# Designing a minibinder for the spenito SPOC domain

The binder covers a surface of strands edged by helices and loops, where charged, polar and hydrophobic side chains mix. This surface belongs to the SPOC domain of the RNA-binding protein spenito from Drosophila melanogaster.

Target sequence: VPDVARKCSTVWTGALILKSSLFPAKFHLTDGDTDIVESLMRDEEGKHNLRITQRLRLDPPKLDDVQKRIASSSSHAIFMGLAGSTNDTNCDDASVQTRPLRNLVSYLKQKEAAGVISLLNKETEATGVLYAFPPCDFSTELLKRTCHSLTEEGLKEDHLVIVVVRGG

The binder has 74 residues, forming three helices and a tail.

Starting sequence: QSLVERLLDFLRRLLRRFGRNEDVARFLRQVIRVARRLRRRIRAGGDTSADEDFARFGYDHLNSVEFDPNMFNQ

Computed backbone of the complex, before any changes:
């Protein structure tokens, strides 16, 4: 059985940041458009450091709205987010402390929420929203629909399901 | 009142309420700058369909999520 996490292309390597914690991560594309990566998935300095400032409760009406955004958006991307290496991050903020991705996963599971990042490319004014879902029925179904080689063993690894929807 | 004006009013209220968190404040200020540019383009009378879609998307999104400067304490 192939290891799906290792067979999906890594298209984003960097960190998610929540307040004073930095979580190295690698995003493996399962569906959608790599142009979103280059156009939206960077901070103001062009680095792959994305700060979570919002959350979305995992209520059925909220999840239905996310599905509608995916369907109606001009483009979207879905990734499996896995733990990354501190050596692959580039963050100059001495006030953050690096922590393993499983801590963020556990936090989001406990809160029954997705982390949310609003994305803006100030040069092109392109916008989007990134949702970082913990494992749940909704996010697992998204992965299974978009990555048919994903195994039950692959799903047991601590992960996020990253959904990026372009605005507009 | 136009949709982009409602978005700007909403963003300003969010900034007042949650702007003590520097990450939230930085984000909201960036969105306000974009929304002000959209307003200028709309007032100038050009093709505004994409700008109005942006304002609708942003307004609906911001109403669907929660901000709390202390919510994500580590």
């Amino acid at each position: 059985v192939p290891d799906v996490a290792r067979k999906c292309s890594t298209v984003w390597t960097g960190a998610l940041i929540l307040k004073s914690s930095l979580f190295p991560a690698k995003f493996h594309l399962t569906d959608g458009d790599t142009d979103i990566v280059e156009s939206l998935m960077r901070d103001e300095e062009g680095k792959h450091n994305l700060r979570i400032t919002q959350r979305l409760r995992l209520d059925p009406p909220k999840l239905d709205d996310v599905q509608k955004r995916i369907a109606s958006s001009s483009s979207h991307a879905i990734f499996m987010g896995l733990a990354g290496s501190t050596n692959d991050t580039n963050c100059d903020d001495a006030s953050v402390q690096t922590r393993p991705l499983r801590n963020l996963v556990s936090y989001l599971k406990q809160k029954e929420a997705a982390g949310v990042i609003s994305l803006l490319n100030k040069e092109t004014e392109a916008t989007g929203v990134l949702y970082a879902f913990p494992p749940c029925d909704f996010s697992t179904e998204l992965l299974k629909r978009t990555c048919h080689s994903l195994t039950e063993e692959g799903l047991k690894e601590d992960h996020l399901v990253i959904v990026v929807v372009r605005g507009g | 009142q136009s949709l982009v004006e409602r978005l700007l009013d909403f963003l300003r209220r969010l900034l007042r309420r949650f702007g003590r968190n520097e990450d939230v404040a930085r984000f909201l200020r960036q969105v306000i700058r974009v929304a002000r540019r959209l307003r200028r383009r709309i007032r100038a009378g050009g093709d505004t369909s994409a700008d109005e879609d942006f304002a609708r998307f942003g307004y609906d999104h911001l109403n669907s999520v929660e901000f709390d400067p202390n919510m994500f304490n580590q």

All structures and effects on binding described here are computed, and none is measured in a laboratory. Each design alters the working design, the best so far, and is compared with it. Changes carry forward only where stated.

## The tail and the start of helix 2

What does N to M at position 73 do in the tail of the starting binder, which has no reliable placement on the target?

The ranking is essentially unchanged. The placement stays uncertain, leaving no contacts to interpret.

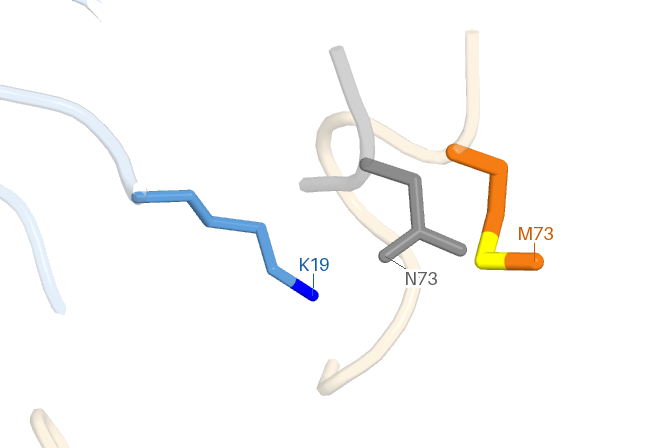
N to M at position 73 is shown with target K19, with the old side chain gray, the new one orange and target residues blue. These views use one predicted model apiece and draw its polar contacts as dashes; the discussion ignores those that don't recur across predictions.

With the binder still unplaced, what comes of N to D at position 21, in a loop, and V to I at position 24, in helix 2?

Predicted binding is much stronger, and both changes enter the working design. Binder D21 forms a salt bridge with target K19, while binder I24 grazes target T53. The charge pair may help fix the binder's position, but neither change is tested alone.

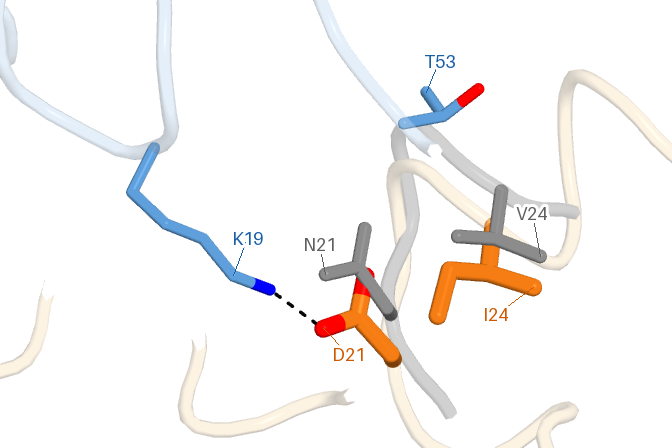
N to D at position 21 and V to I at position 24 appear with target K19 and T53.

## Helix 3 and its neighbors

How do E to Y at position 52 and F to H at position 54 fare, when the glutamate has no lasting contact and the phenylalanine rests against target G168?

The calculation strongly disfavors these helix 3 changes, and the binder loses its defined placement. Histidine may be too polar here, though the tyrosine could also be responsible.

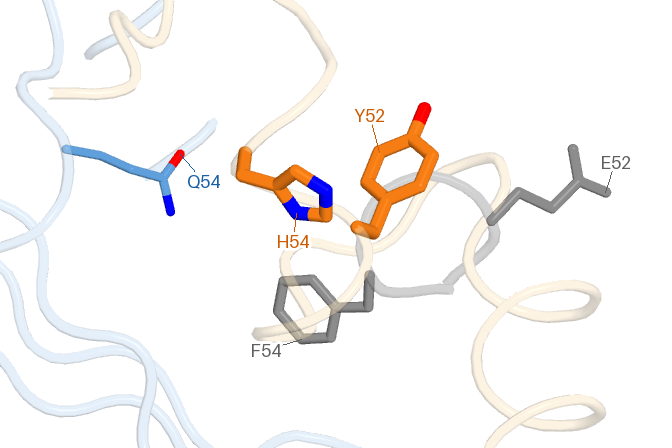
E to Y at position 52 and F to H at position 54 appear with target Q54, the old binder overlaid on the new pose.

What about F to I at position 57, where a helix 3 ring lies against target V129 and G167?

This design ranks lower. The isoleucine touches target G168 instead, and binder Q30 leaves target L120. A shorter, branched side chain probably cannot cover the same hydrophobic patch.

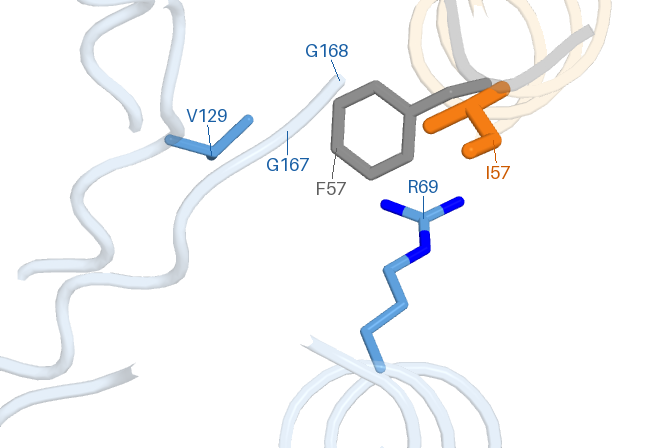
F to I at position 57 is shown with target R69, V129, G167 and G168.

Binder V34 in helix 2 touches target L120, and the backbone of binder S64 in helix 3 hydrogen-bonds to target K62. What follows from V to I at position 34 with S to Y at position 64?

The predicted effect is strongly negative, with no dependable binding arrangement. Both changes add bulk, so crowding at either site is plausible.

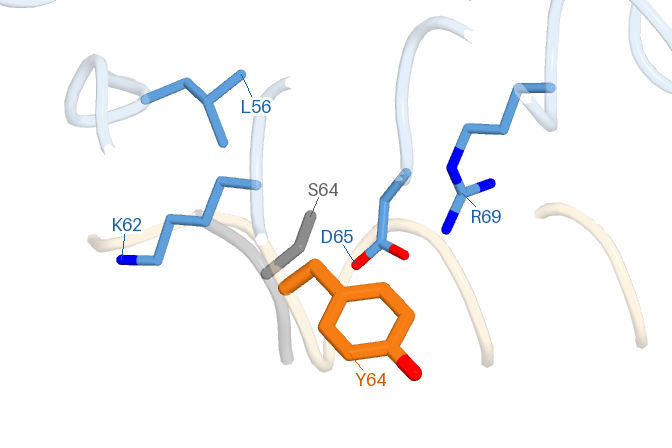
S to Y at position 64 appears with target L56, K62, D65 and R69.

What does S to Q at position 64 do alone, at that same backbone bond to target K62?

It ranks about the same. The glutamine keeps the bond and adds hydrogen bonds to target D65 and R69, while binder Q30 loses contact with target L120. The added bonds may do little more than replace bonds to water.

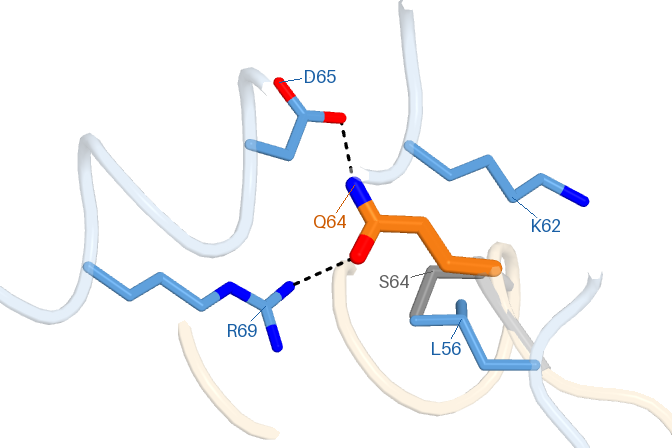
S to Q at position 64 is drawn with target L56, K62, D65 and R69.

How does D to R at position 53 fare, where helix 3 only brushes target G168?

It is favored by the calculation and joins the working design. The arginine also just brushes that glycine, so the contacts do not explain the gain. Altered charge balance along the helix is one possibility.

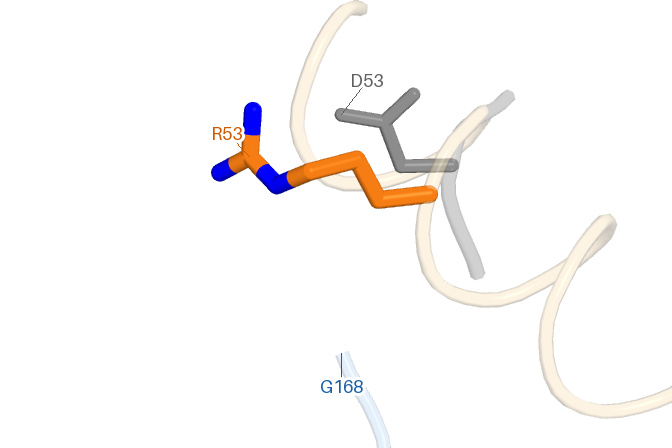
D to R at position 53 is shown with target G168.

What about F to N at position 54, whose ring now has no persistent contact with the target?

Predicted binding is much weaker, and the binder's position becomes uncertain. As with the earlier histidine, a polar side chain may fail to supply hydrophobic packing that supports helix 3.

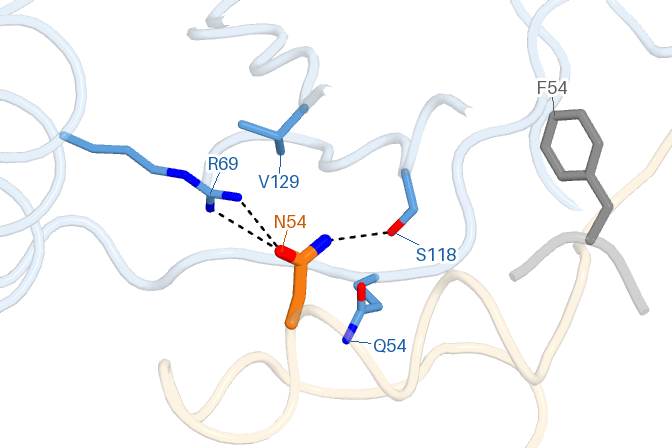
F to N at position 54 appears with target Q54, R69, S118 and V129, the old binder overlaid on the new pose.

## Around the target strand from R51 to R57

In helix 2, binder D23 forms a salt bridge with target R51, and binder I24 grazes target T53. What comes of D to W at position 23 and I to S at position 24?

The design ranks far lower. The tryptophan touches target R51 without pairing with its charge, and the serine makes no lasting contact. Binder F27 leaves target Q54, although new contacts form farther along the helix. Losing either the charge or the hydrophobic side chain could be the cause.

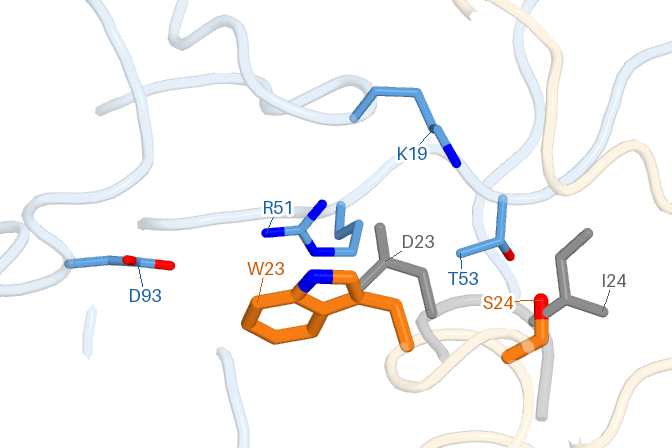
D to W at position 23 and I to S at position 24 appear with target K19, R51, T53 and D93.

In the tail, binder E66 holds target R55 through a backbone hydrogen bond and a salt bridge, and leans on target R57. What does E to D at position 66 do?

It is predicted to destabilize the complex greatly. The backbone bond survives, but the salt bridge moves to target R57. Binder D68 also loses its bridge to target R55, and binder F72 leaves target Y107. The shorter side chain seems to pull the tail out of alignment despite keeping the charge.

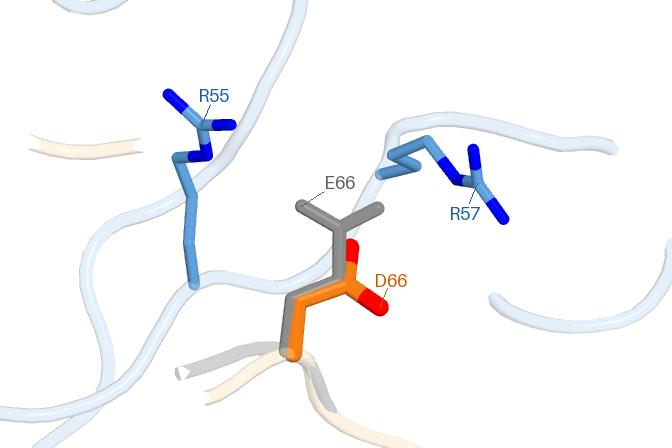
E to D at position 66 is shown with target R55 and R57.

Binder S64 bonds through its backbone to target K62, while binder F72 in the tail nestles against target L18, F23 and Y107. How do S to A at position 64 and F to Y at position 72 fare?

The predicted effect is neutral. Those contacts persist, and the tyrosine also reaches target S21. A backbone bond does not require serine, and the new ring probably does the old one's job.

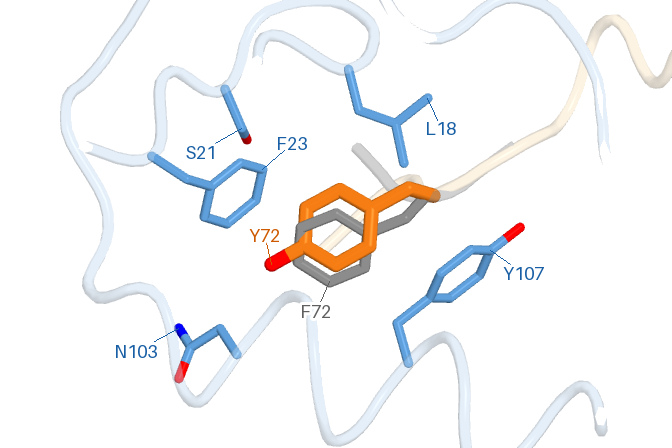
F to Y at position 72 appears with target L18, S21, F23, N103 and Y107.

What follows from V to S at position 65, where the start of the tail sits against target Q54 and V116?

The calculation heavily disfavors it and no longer places the binder reliably. Small, polar serine probably removes a hydrophobic anchor for the tail.

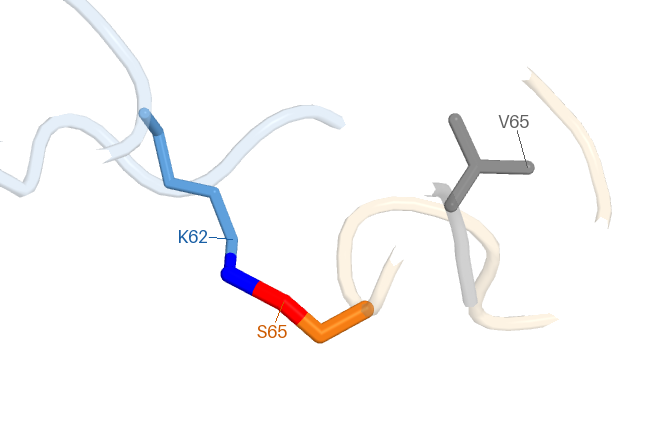
V to S at position 65 appears with target K62, the old binder overlaid on the new pose.

Binder H61 in helix 3 hydrogen-bonds to target Q54 and touches target V129, while binder N73 skims target K19. What about H to Y at position 61 with N to D at position 73?

Predicted binding is far weaker, with no clear pose. Tyrosine may be too large to reproduce the histidine's bond, but its effect cannot be separated from the aspartate's.

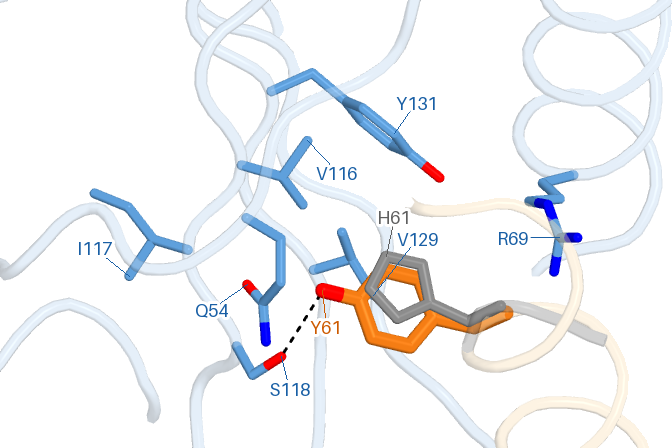
H to Y at position 61 is shown with target residues including Q54, V116, S118 and V129.

## The faces of the binder's helices

What does F to L at position 54 do, at the helix 3 site where the ring lacks a steady target partner?

It is predicted to stabilize the complex and becomes part of the working design. The leucine meets target T127 and G167, and the backbone of binder F57 gains a hydrogen bond to target R69. Unlike histidine or asparagine, leucine keeps the site hydrophobic, and it may fit better than phenylalanine.

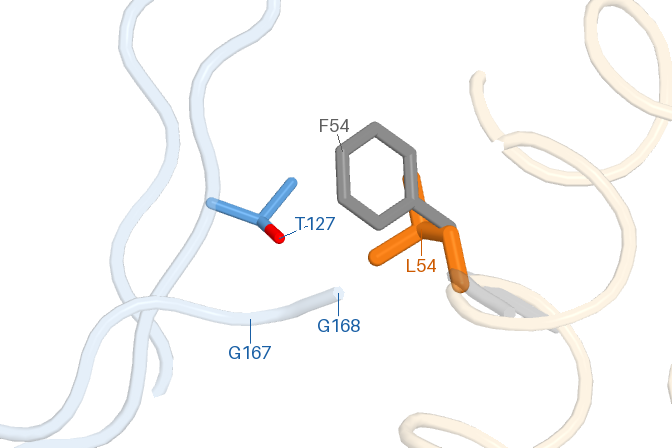
F to L at position 54 appears with target T127, G167 and G168.

How does R to L at position 6 fare, where helix 1 makes no sustained contact with the target?

The ranking barely moves. Some contacts shift elsewhere, but the leucine also stays clear of the target, which probably explains the tolerance.

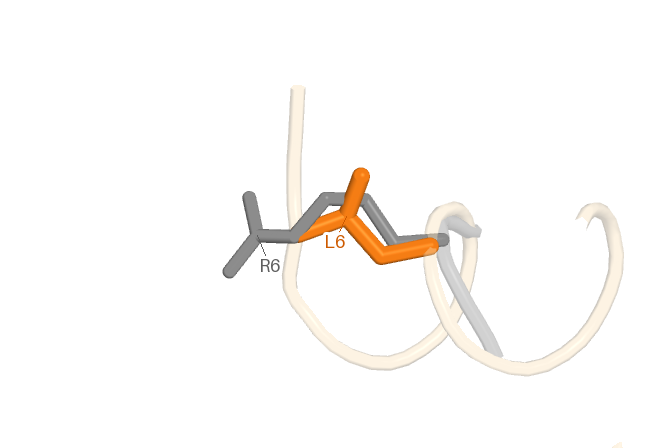
R to L at position 6 is shown with no target residue near enough to draw.

Binder D21 pairs with target K19, and binder F27 in helix 2 lies on target Q54 and S118. What comes of D to I at position 21 and F to H at position 27?

The design ranks much lower and has no settled placement. One change removes a charge and the other makes a ring smaller and more polar, so either could account for the loss.

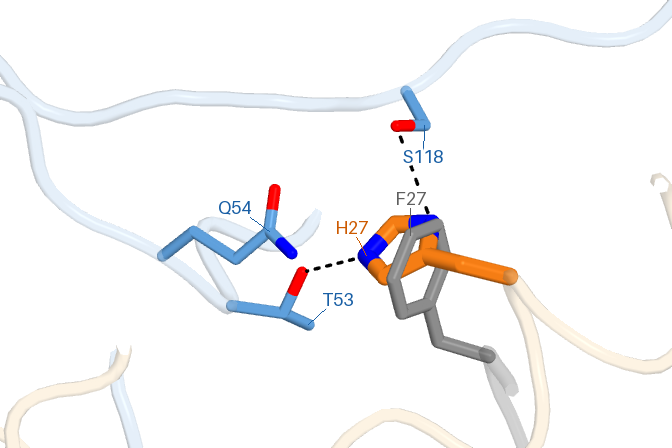
F to H at position 27 appears with target T53, Q54 and S118.

What about R to K at position 26, where helix 2 puts a positive charge near the similarly charged target R51?

The predicted effect is sharply negative. The lysine only skims target E44. Binder F27 leaves target Q54, and binder Q30 loses its hydrogen bond to target E44, while other contacts appear. Arginine may help position its neighbors, but its own contacts do not explain so large a drop.

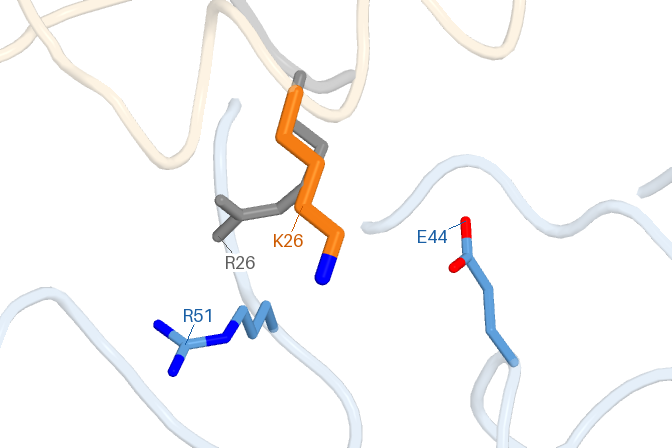
R to K at position 26 is drawn with target E44 and R51.

What does H to N at position 61 do, where the histidine bonds to target Q54 and rests on target V129?

It is strongly disfavored by the calculation, and the pose becomes unreliable. Asparagine can form hydrogen bonds, as can the earlier tyrosine, so histidine's particular size and shape probably matter.

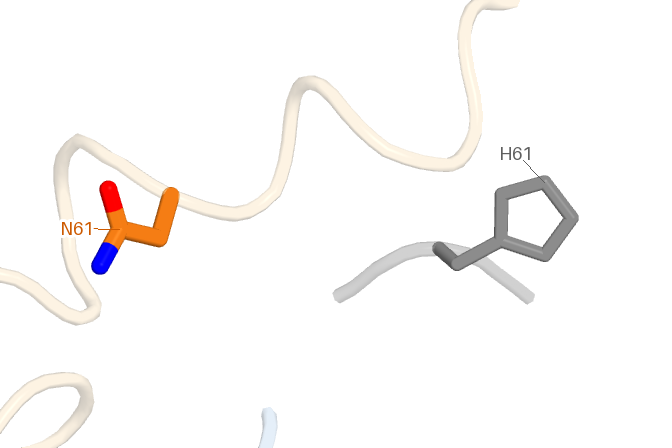
H to N at position 61 is shown with the old binder overlaid on the new pose and no target residue near enough to draw.

## The whole interface

The best design overall ranks far higher than the start. It carries N to D at position 21, V to I at position 24, D to R at position 53 and F to L at position 54.

Final sequence: QSLVERLLDFLRRLLRRFGRDEDIARFLRQVIRVARRLRRRIRAGGDTSADERLARFGYDHLNSVEFDPNMFNQ

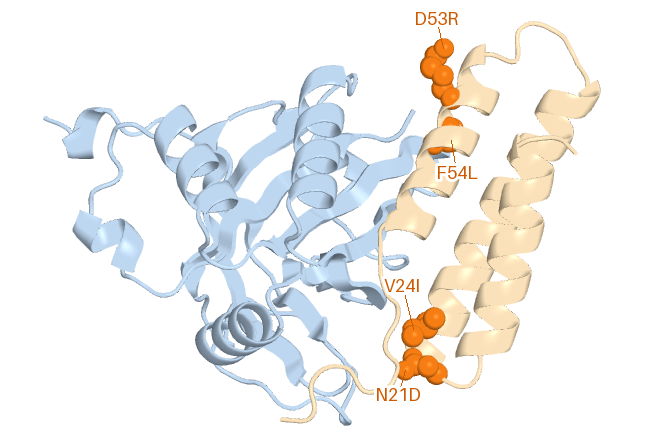
The whole complex shows the target in pale blue and the binder in pale orange, with side chains that differ from the start as orange spheres.

Around helix 2, the predictions favor acidic side chains at binder positions 21 and 23, facing target K19 and R51, and hydrophobic ones at 24 and 27, although this evidence comes from paired changes. On helix 3, they favor arginine at 53, leucine at 54, phenylalanine at 57 against target V129, and histidine at 61 bonded to target Q54. In the tail, they favor valine at 65, glutamate at 66 reaching target R55, and an aromatic ring at 72 against target L18, F23 and Y107.

Binder position 6 tolerates leucine, and position 64 tolerates alanine or glutamine. The predictions argue against polar residues at binder positions 54 and 65, and against assuming that equal charge makes a safe swap, since aspartate at 66 and lysine at 26 both rank far lower.